The target is a DUF1579 domain-containing protein from Gemmatimonadota.

Target sequence: MNIATLGRRCIRASLTLCALALLWQTPAAQAQTDAAMIESEDTHYYDFWPGTWVEVIDGRADTLATTFTVRRSVHPAAYEESWRQVYDGGSYQSTALRAWDQVAGRWMFTWVSDNALFQVWEGQKIGEDWYIVKEFEIDGAVILSRQAWIPEGEHRLTRILERSTDGGHTWTTRYRGTFVRVSK

Starting minibinder: MKRRKISVELPNGTIIILYENTPDSDSALLQFGIPNDNYYDEHEDEIDDDGYLEVNGYKVRVE

All structures and binding changes described here are computer predictions, not laboratory measurements.

## Mutant 1: D26A and D37L

Combining D26A with D37L brings a large predicted loss. Asp26, in the binder's first helix, forms salt bridges with the target's Arg163 and Arg174 and rests against its Leu161. Alanine has neither the charge nor the reach to do the same. The binder's Asp37 only grazes Arg174, and leucine there makes no lasting contact, so the missing salt bridges are the likelier cause. The starting design remains the incumbent, the best so far.

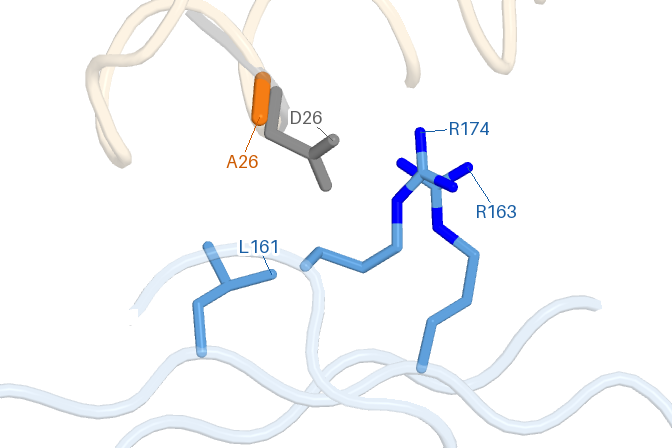
D26A beside the target's Leu161, Arg163 and Arg174, with the old side chain in gray, the new one in orange and target residues in blue. Throughout, dashed lines are the polar contacts of just the one model drawn; the text counts only contacts that most of the models share.

## Mutant 2: S27W and Q31N

With S27W and Q31N, predicted affinity is lower. In the same helix, tryptophan at 27 reaches more of the target, including Phe109 and Trp111, but gives up serine's side-chain hydrogen bond to Gln119. The shorter Asn31 still bonds to the target's Gln119 but misses the backbone of Phe118. The extra packing does not seem to repay the lost hydrogen bonds.

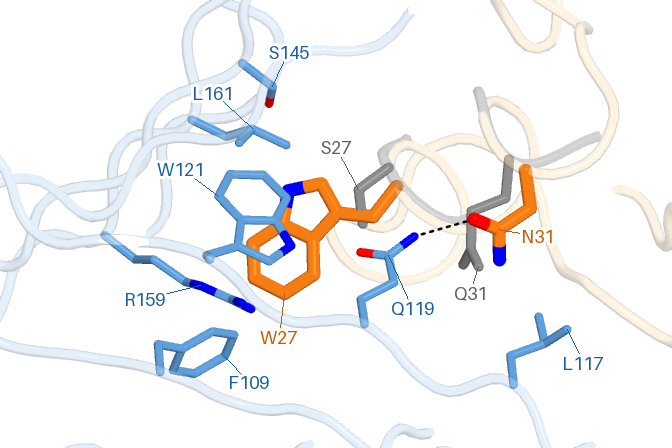
S27W and Q31N near the target's Phe109, Gln119 and Trp121.

## Mutant 3: D24E and E54S

D24E and E54S yield a predicted gain. Glutamate at 24, in the first helix, keeps aspartate's salt bridge to the target's Arg159 and its contact with Trp111. One carbon longer, it also reaches Tyr92 and hydrogen-bonds to Gln85. Position 54, in the binder's third strand, has no steady target contact either way, which points to Glu24 as the probable contributor. Both mutations enter the incumbent.

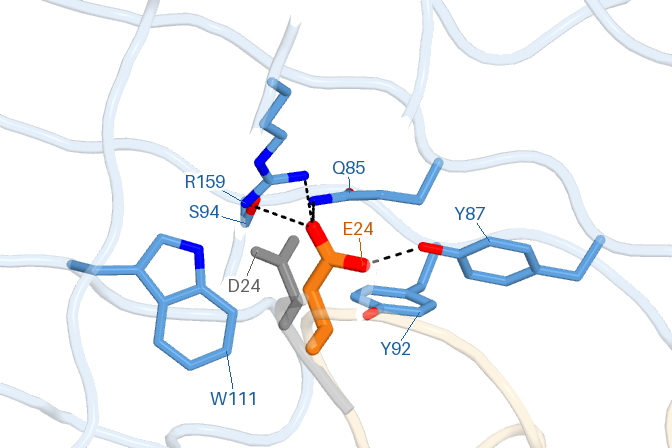
D24E with the target's Gln85, Tyr92, Trp111 and Arg159.

## Mutant 4: E24D and S27E

Predicted affinity is much lower with E24D and S27E. Back at aspartate, binder position 24 retains the target's Arg159 but loses Gln85 and Trp111. Glu27 gains a salt bridge to the target's Arg163 and a hydrogen bond to Ser145, while dropping the side-chain bond to Gln119. It may also be costly to crowd another negative charge beside the binder's Asp26, which slips off the target's Leu161.

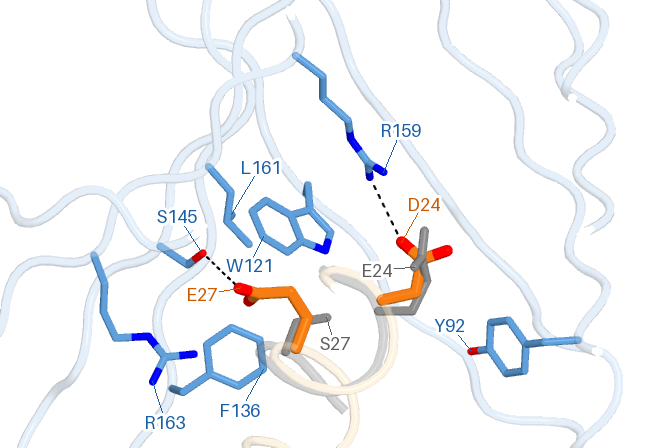
S27E and E24D among the target's Tyr92, Ser145, Arg159 and Arg163.

## Mutant 5: D26E and N36S

D26E paired with N36S gives higher predicted affinity. Glu26 preserves the salt bridges to the target's Arg163 and Arg174, and its longer side chain now also lies along Arg174. Loop position 36 just brushes that arginine before and after. Nearby, the binder's Pro35 picks up the target's Ile138, while its Leu30 loses Ile138 and Ile143. A better fit against the arginines is a plausible explanation, and both mutations are kept.

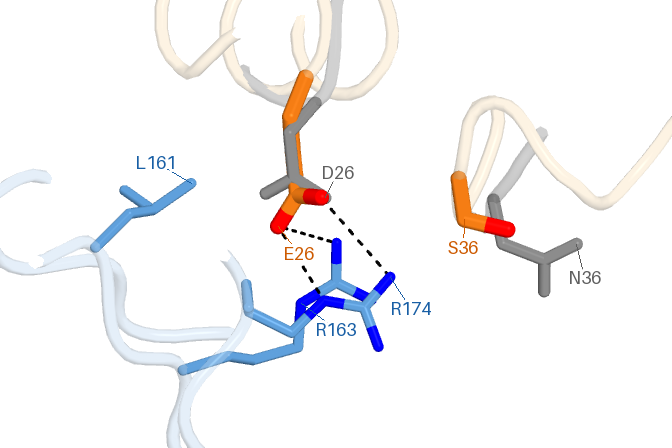
D26E and N36S next to the target's Leu161, Arg163 and Arg174.

## Mutant 6: P35S and S36L

P35S and S36L leave predicted affinity about the same. In this binder loop, Ser35 hydrogen-bonds to the target's Arg163, as proline's backbone did, but no longer touches Ile138. Leu36 finds no steady partner. The binder's Leu30 takes over Ile138 and its Asp37 pairs with Arg174, perhaps making up the difference. The incumbent stays.

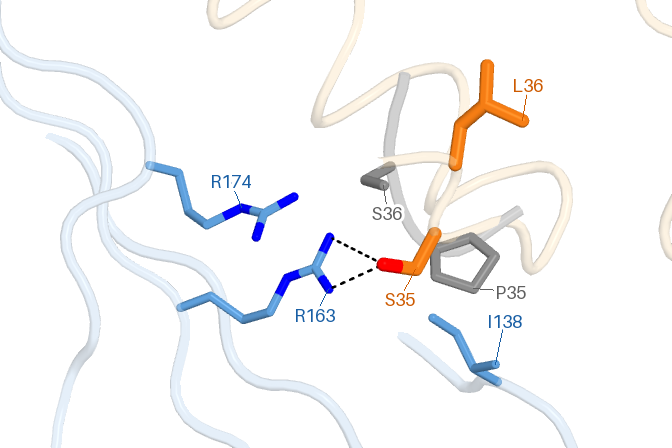
P35S and S36L near the target's Ile138, Arg163 and Arg174.

## Mutant 7: Y19H and E26M

There is little predicted change from Y19H and E26M. On the binder's second strand, histidine packs against the target's Tyr87 and Tyr92 as tyrosine did, without the hydrogen bond to the Ser91 backbone. Met26 trades its salt bridges for packing against the target's Arg174 and Tyr175, while the binder's Asp37 pairs with Arg163. These replacements may explain why losing the charge at 26 is tolerated here. Neither mutation is kept.

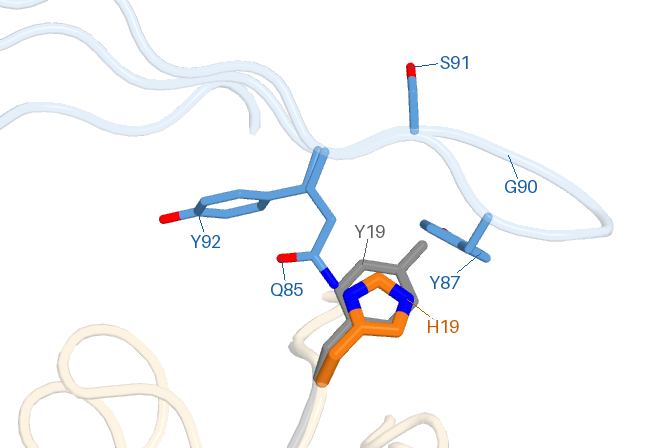
Y19H beside the target's Tyr87, Ser91 and Tyr92.

## Mutant 8: E26N and P35D

E26N with P35D produces a predicted loss. Neutral Asn26 still touches the target's Leu161 but cannot form salt bridges. Asp35 supplies one to Arg163, at the cost of proline's contact with Ile138. Moving the charge from helix to loop appears to be a poor trade when neither residue engages Arg174.

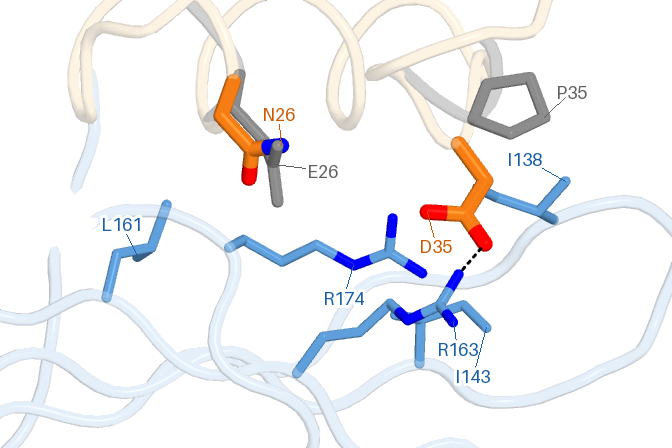
E26N and P35D with the target's Ile138, Leu161, Arg163 and Arg174.

## Mutant 9: E24D and E26L

Under E24D and E26L, predicted affinity is lower. This time Asp24 stays against the target's Tyr92 and Trp111 but loses the salt bridge to Arg159. Leu26 keeps the packing on Leu161 and Arg174 and bonds to Arg163 through its backbone. Neither position now pairs its charge with an arginine, and the binder's Ser27 also loses a hydrogen bond to Gln119, so several losses may be adding up.

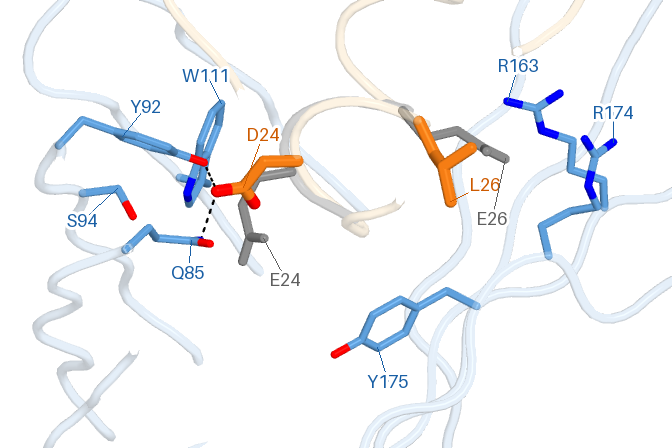
E24D and E26L near the target's Tyr92, Trp111, Arg163 and Arg174.

## Mutant 10: E24K and E26Y

E24K and E26Y cause a large predicted loss. The mutant cannot be placed reliably on the target, so its contacts are unknown. Lysine puts a positive charge where the binder faced the target's Arg159, and tyrosine replaces the partner of Arg163 and Arg174 with a bulky neutral ring. Repulsion and crowding are both plausible.

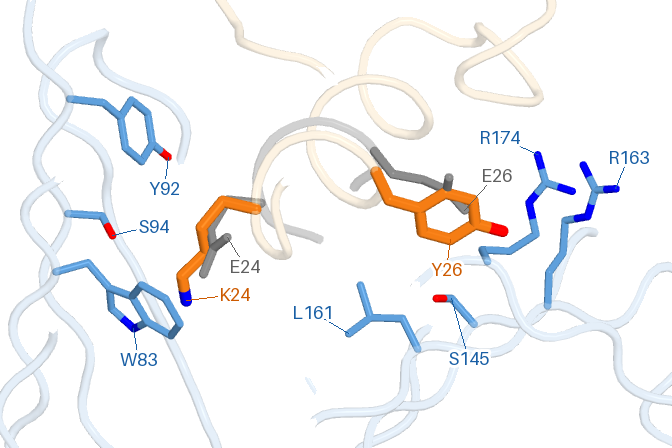
E24K and E26Y with the target's Tyr92, Leu161, Arg163 and Arg174.

## Mutant 11: Y19I and S27N

Predicted affinity holds roughly level with Y19I and S27N. Ile19 loses the bond to the target's Ser91 backbone but packs against Gln85, Tyr87 and Tyr92, suggesting that the binder needs no ring here. Asn27 stays on the target's Trp121 and swaps a side-chain hydrogen bond to Gln119 for one to Ser145. A compact, neutral polar residue seems acceptable, though the incumbent is unchanged.

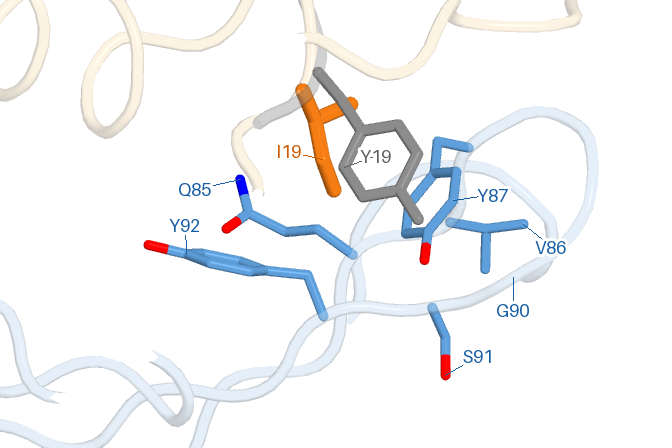
Y19I against the target's Gln85, Tyr87 and Tyr92.

## Mutant 12: Y19F and I34A

Y19F plus I34A comes out as a predicted loss. Phe19 keeps the contacts with the target's Tyr87 and Tyr92 but lacks the hydroxyl that bonded to Ser91. Loop position 34 only skims the target's Ile138 with either residue. Since mutants with histidine or isoleucine at 19 tolerated losing that bond, the contacts leave this result unexplained.

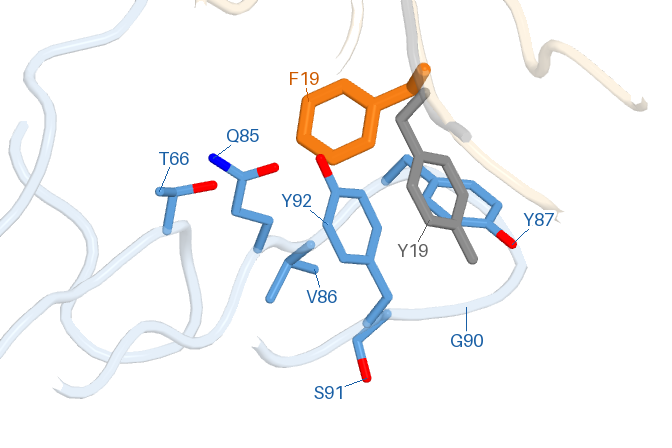
Y19F beside the target's Tyr87, Ser91 and Tyr92.

## Mutant 13: R3N and E26W

With R3N and E26W, predicted affinity is far lower, and no trustworthy bound arrangement emerges. Arg3, near the binder's N terminus, had formed a salt bridge with the target's Glu55 and leaned on Tyr87. Both mutations remove a charge that matched the target, and tryptophan adds considerable bulk by Arg163 and Arg174. Either could be responsible.

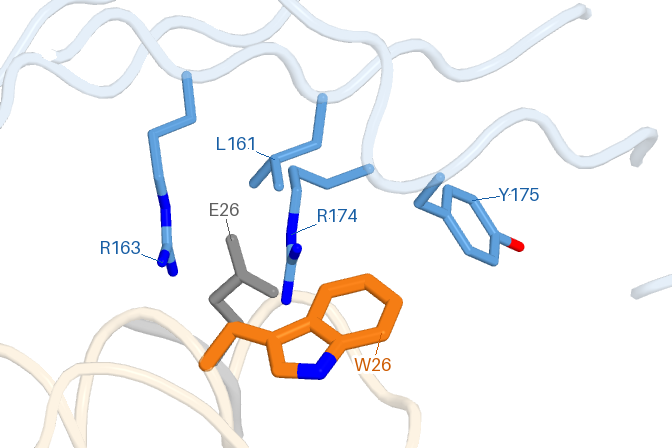
E26W with the target's Leu161, Arg163, Arg174 and Tyr175.

## Mutant 14: Y19D and F32M

Y19D and F32M deliver a predicted gain. Asp19 still contacts the target's Tyr87 and Tyr92, and now hydrogen-bonds to Tyr92 instead of the Ser91 backbone. In the first helix, Phe32 had only grazed the target's Leu117, and methionine has no steady contact. Meanwhile the binder's Leu30 regains Ile138 and Ile143. The new hydrogen bond and the fuller hydrophobic packing may both help, and the pair joins the incumbent.

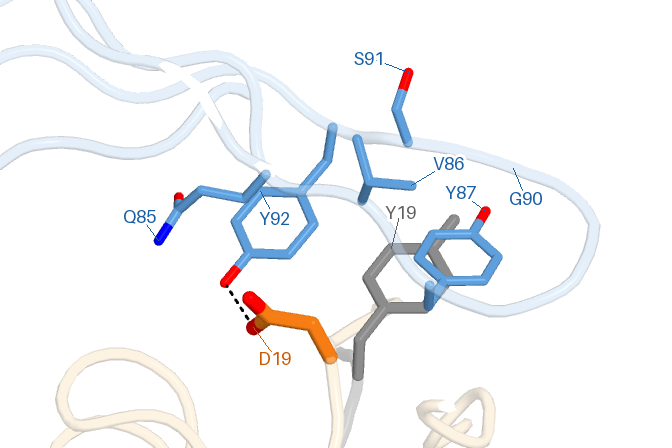
Y19D beside the target's Tyr87, Ser91 and Tyr92.

## Mutant 15: I34V and S36M

The result of I34V and S36M is lower predicted affinity. Both loop positions remain at the fringe of the interface, but their neighbors shift. The binder's Pro35 loses the target's Ile138 and Arg163, and Leu30 also comes off Arg163. Although the binder's Asp37 gains salt bridges to Arg163 and Arg174, these apparently do not compensate.

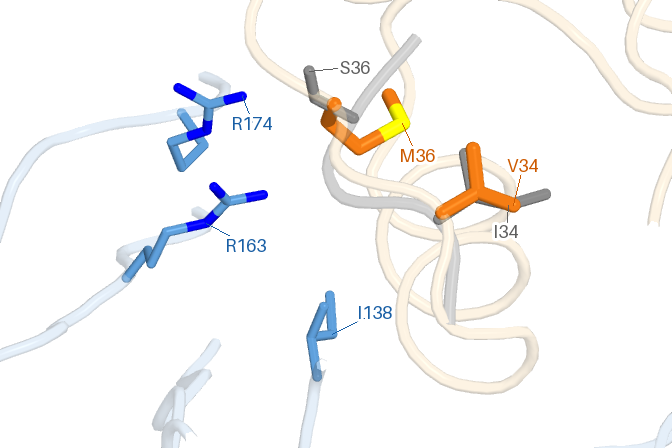
S36M and I34V near the target's Ile138, Arg163 and Arg174.

## Mutant 16: P23W and S36D

P23W together with S36D leads to a predicted loss. Pro23, early in the binder's first helix, nestles against the target's Arg159, Leu161 and Tyr175. Tryptophan keeps Arg159 and reaches Trp111 but leaves the other two, and the binder's Ser27 loses its backbone bond to Gln119. The large ring may unseat the helix, outweighing a new salt bridge from Asp36 to the target's Arg174.

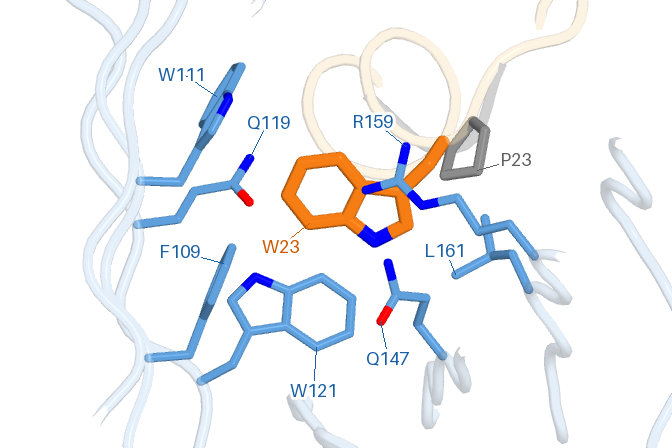
P23W among the target's Trp111, Gln119, Arg159 and Leu161.

## Mutant 17: P23Q and Q31N

P23Q and Q31N bring a large predicted loss, with no dependable placement of the binder. Glutamine replaces the compact proline that sat against the target's Leu161 and Tyr175, while asparagine shortens the residue that bonded to Phe118 and Gln119. Weakening both ends of the helix's contact face could account for the drop.

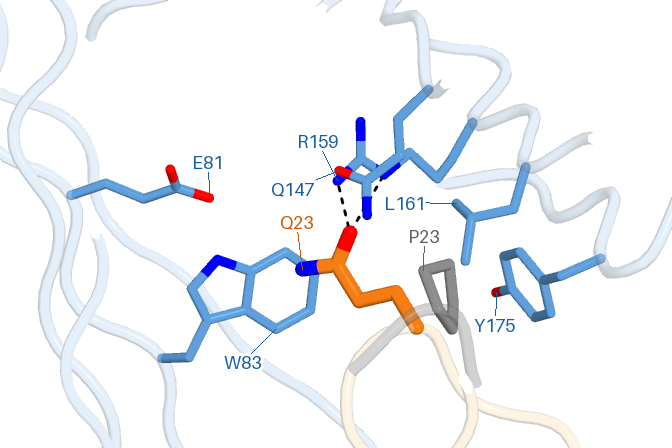
P23Q near the target's Arg159, Leu161 and Tyr175.

## What this target wants

The best design is mutant 14, which carries Y19D, D24E, D26E, F32M, N36S and E54S. Its predicted affinity is far higher than the starting design's, and its interface is modelled with confidence.

Final sequence: MKRRKISVELPNGTIIILDENTPESESALLQMGIPSDNYYDEHEDEIDDDGYLSVNGYKVRVE

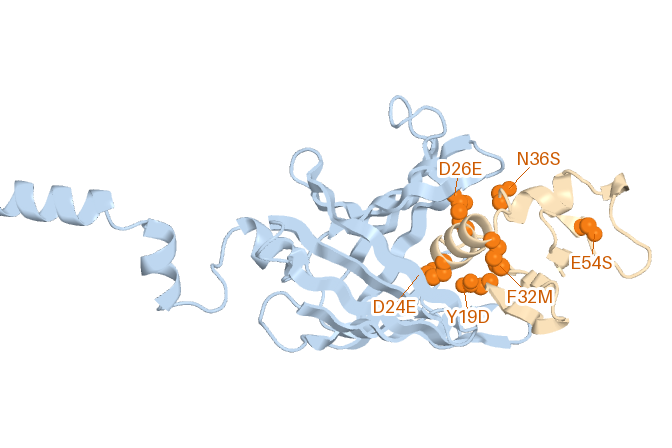
The final complex, with the target in pale blue, the binder in pale orange and side chains that differ from the start as orange spheres.

Because mutations came in pairs, preferences at single positions are inferences. The predictions favor a first helix with glutamates at 24 and 26, the former reaching the target's Arg159, Gln85 and Trp111, the latter its Arg163 and Arg174. Around them, the binder does best with compact Pro23 against Leu161 and Tyr175, a small neutral polar residue at 27 by Trp121, and Gln31 long enough to bond to both Phe118 and Gln119. Leu30 supplies a hydrophobic side chain for the target's Phe136, Ile138 and Ile143, supported by Pro35 in the following loop.

Outside the helix, the binder's Arg3 complements the target's Glu55, and Ile16 and Ile17 meet Asn115, with Ile16 also covering Leu117. Position 19 accepts varied side chains against the target's Tyr87 and Tyr92, with a hydrogen-bonding aspartate in the best design.

The predictions argue against large aromatics at binder positions 23, 26 and 27, a positive charge at 24, a negative one at 27, and shortening Glu24 or Gln31. Removing the charge at 26 is tolerated only in the methionine mutant, where other contacts step in. Extra salt bridges from the loop at 35 to 37 bring no predicted gain in any mutant that forms them.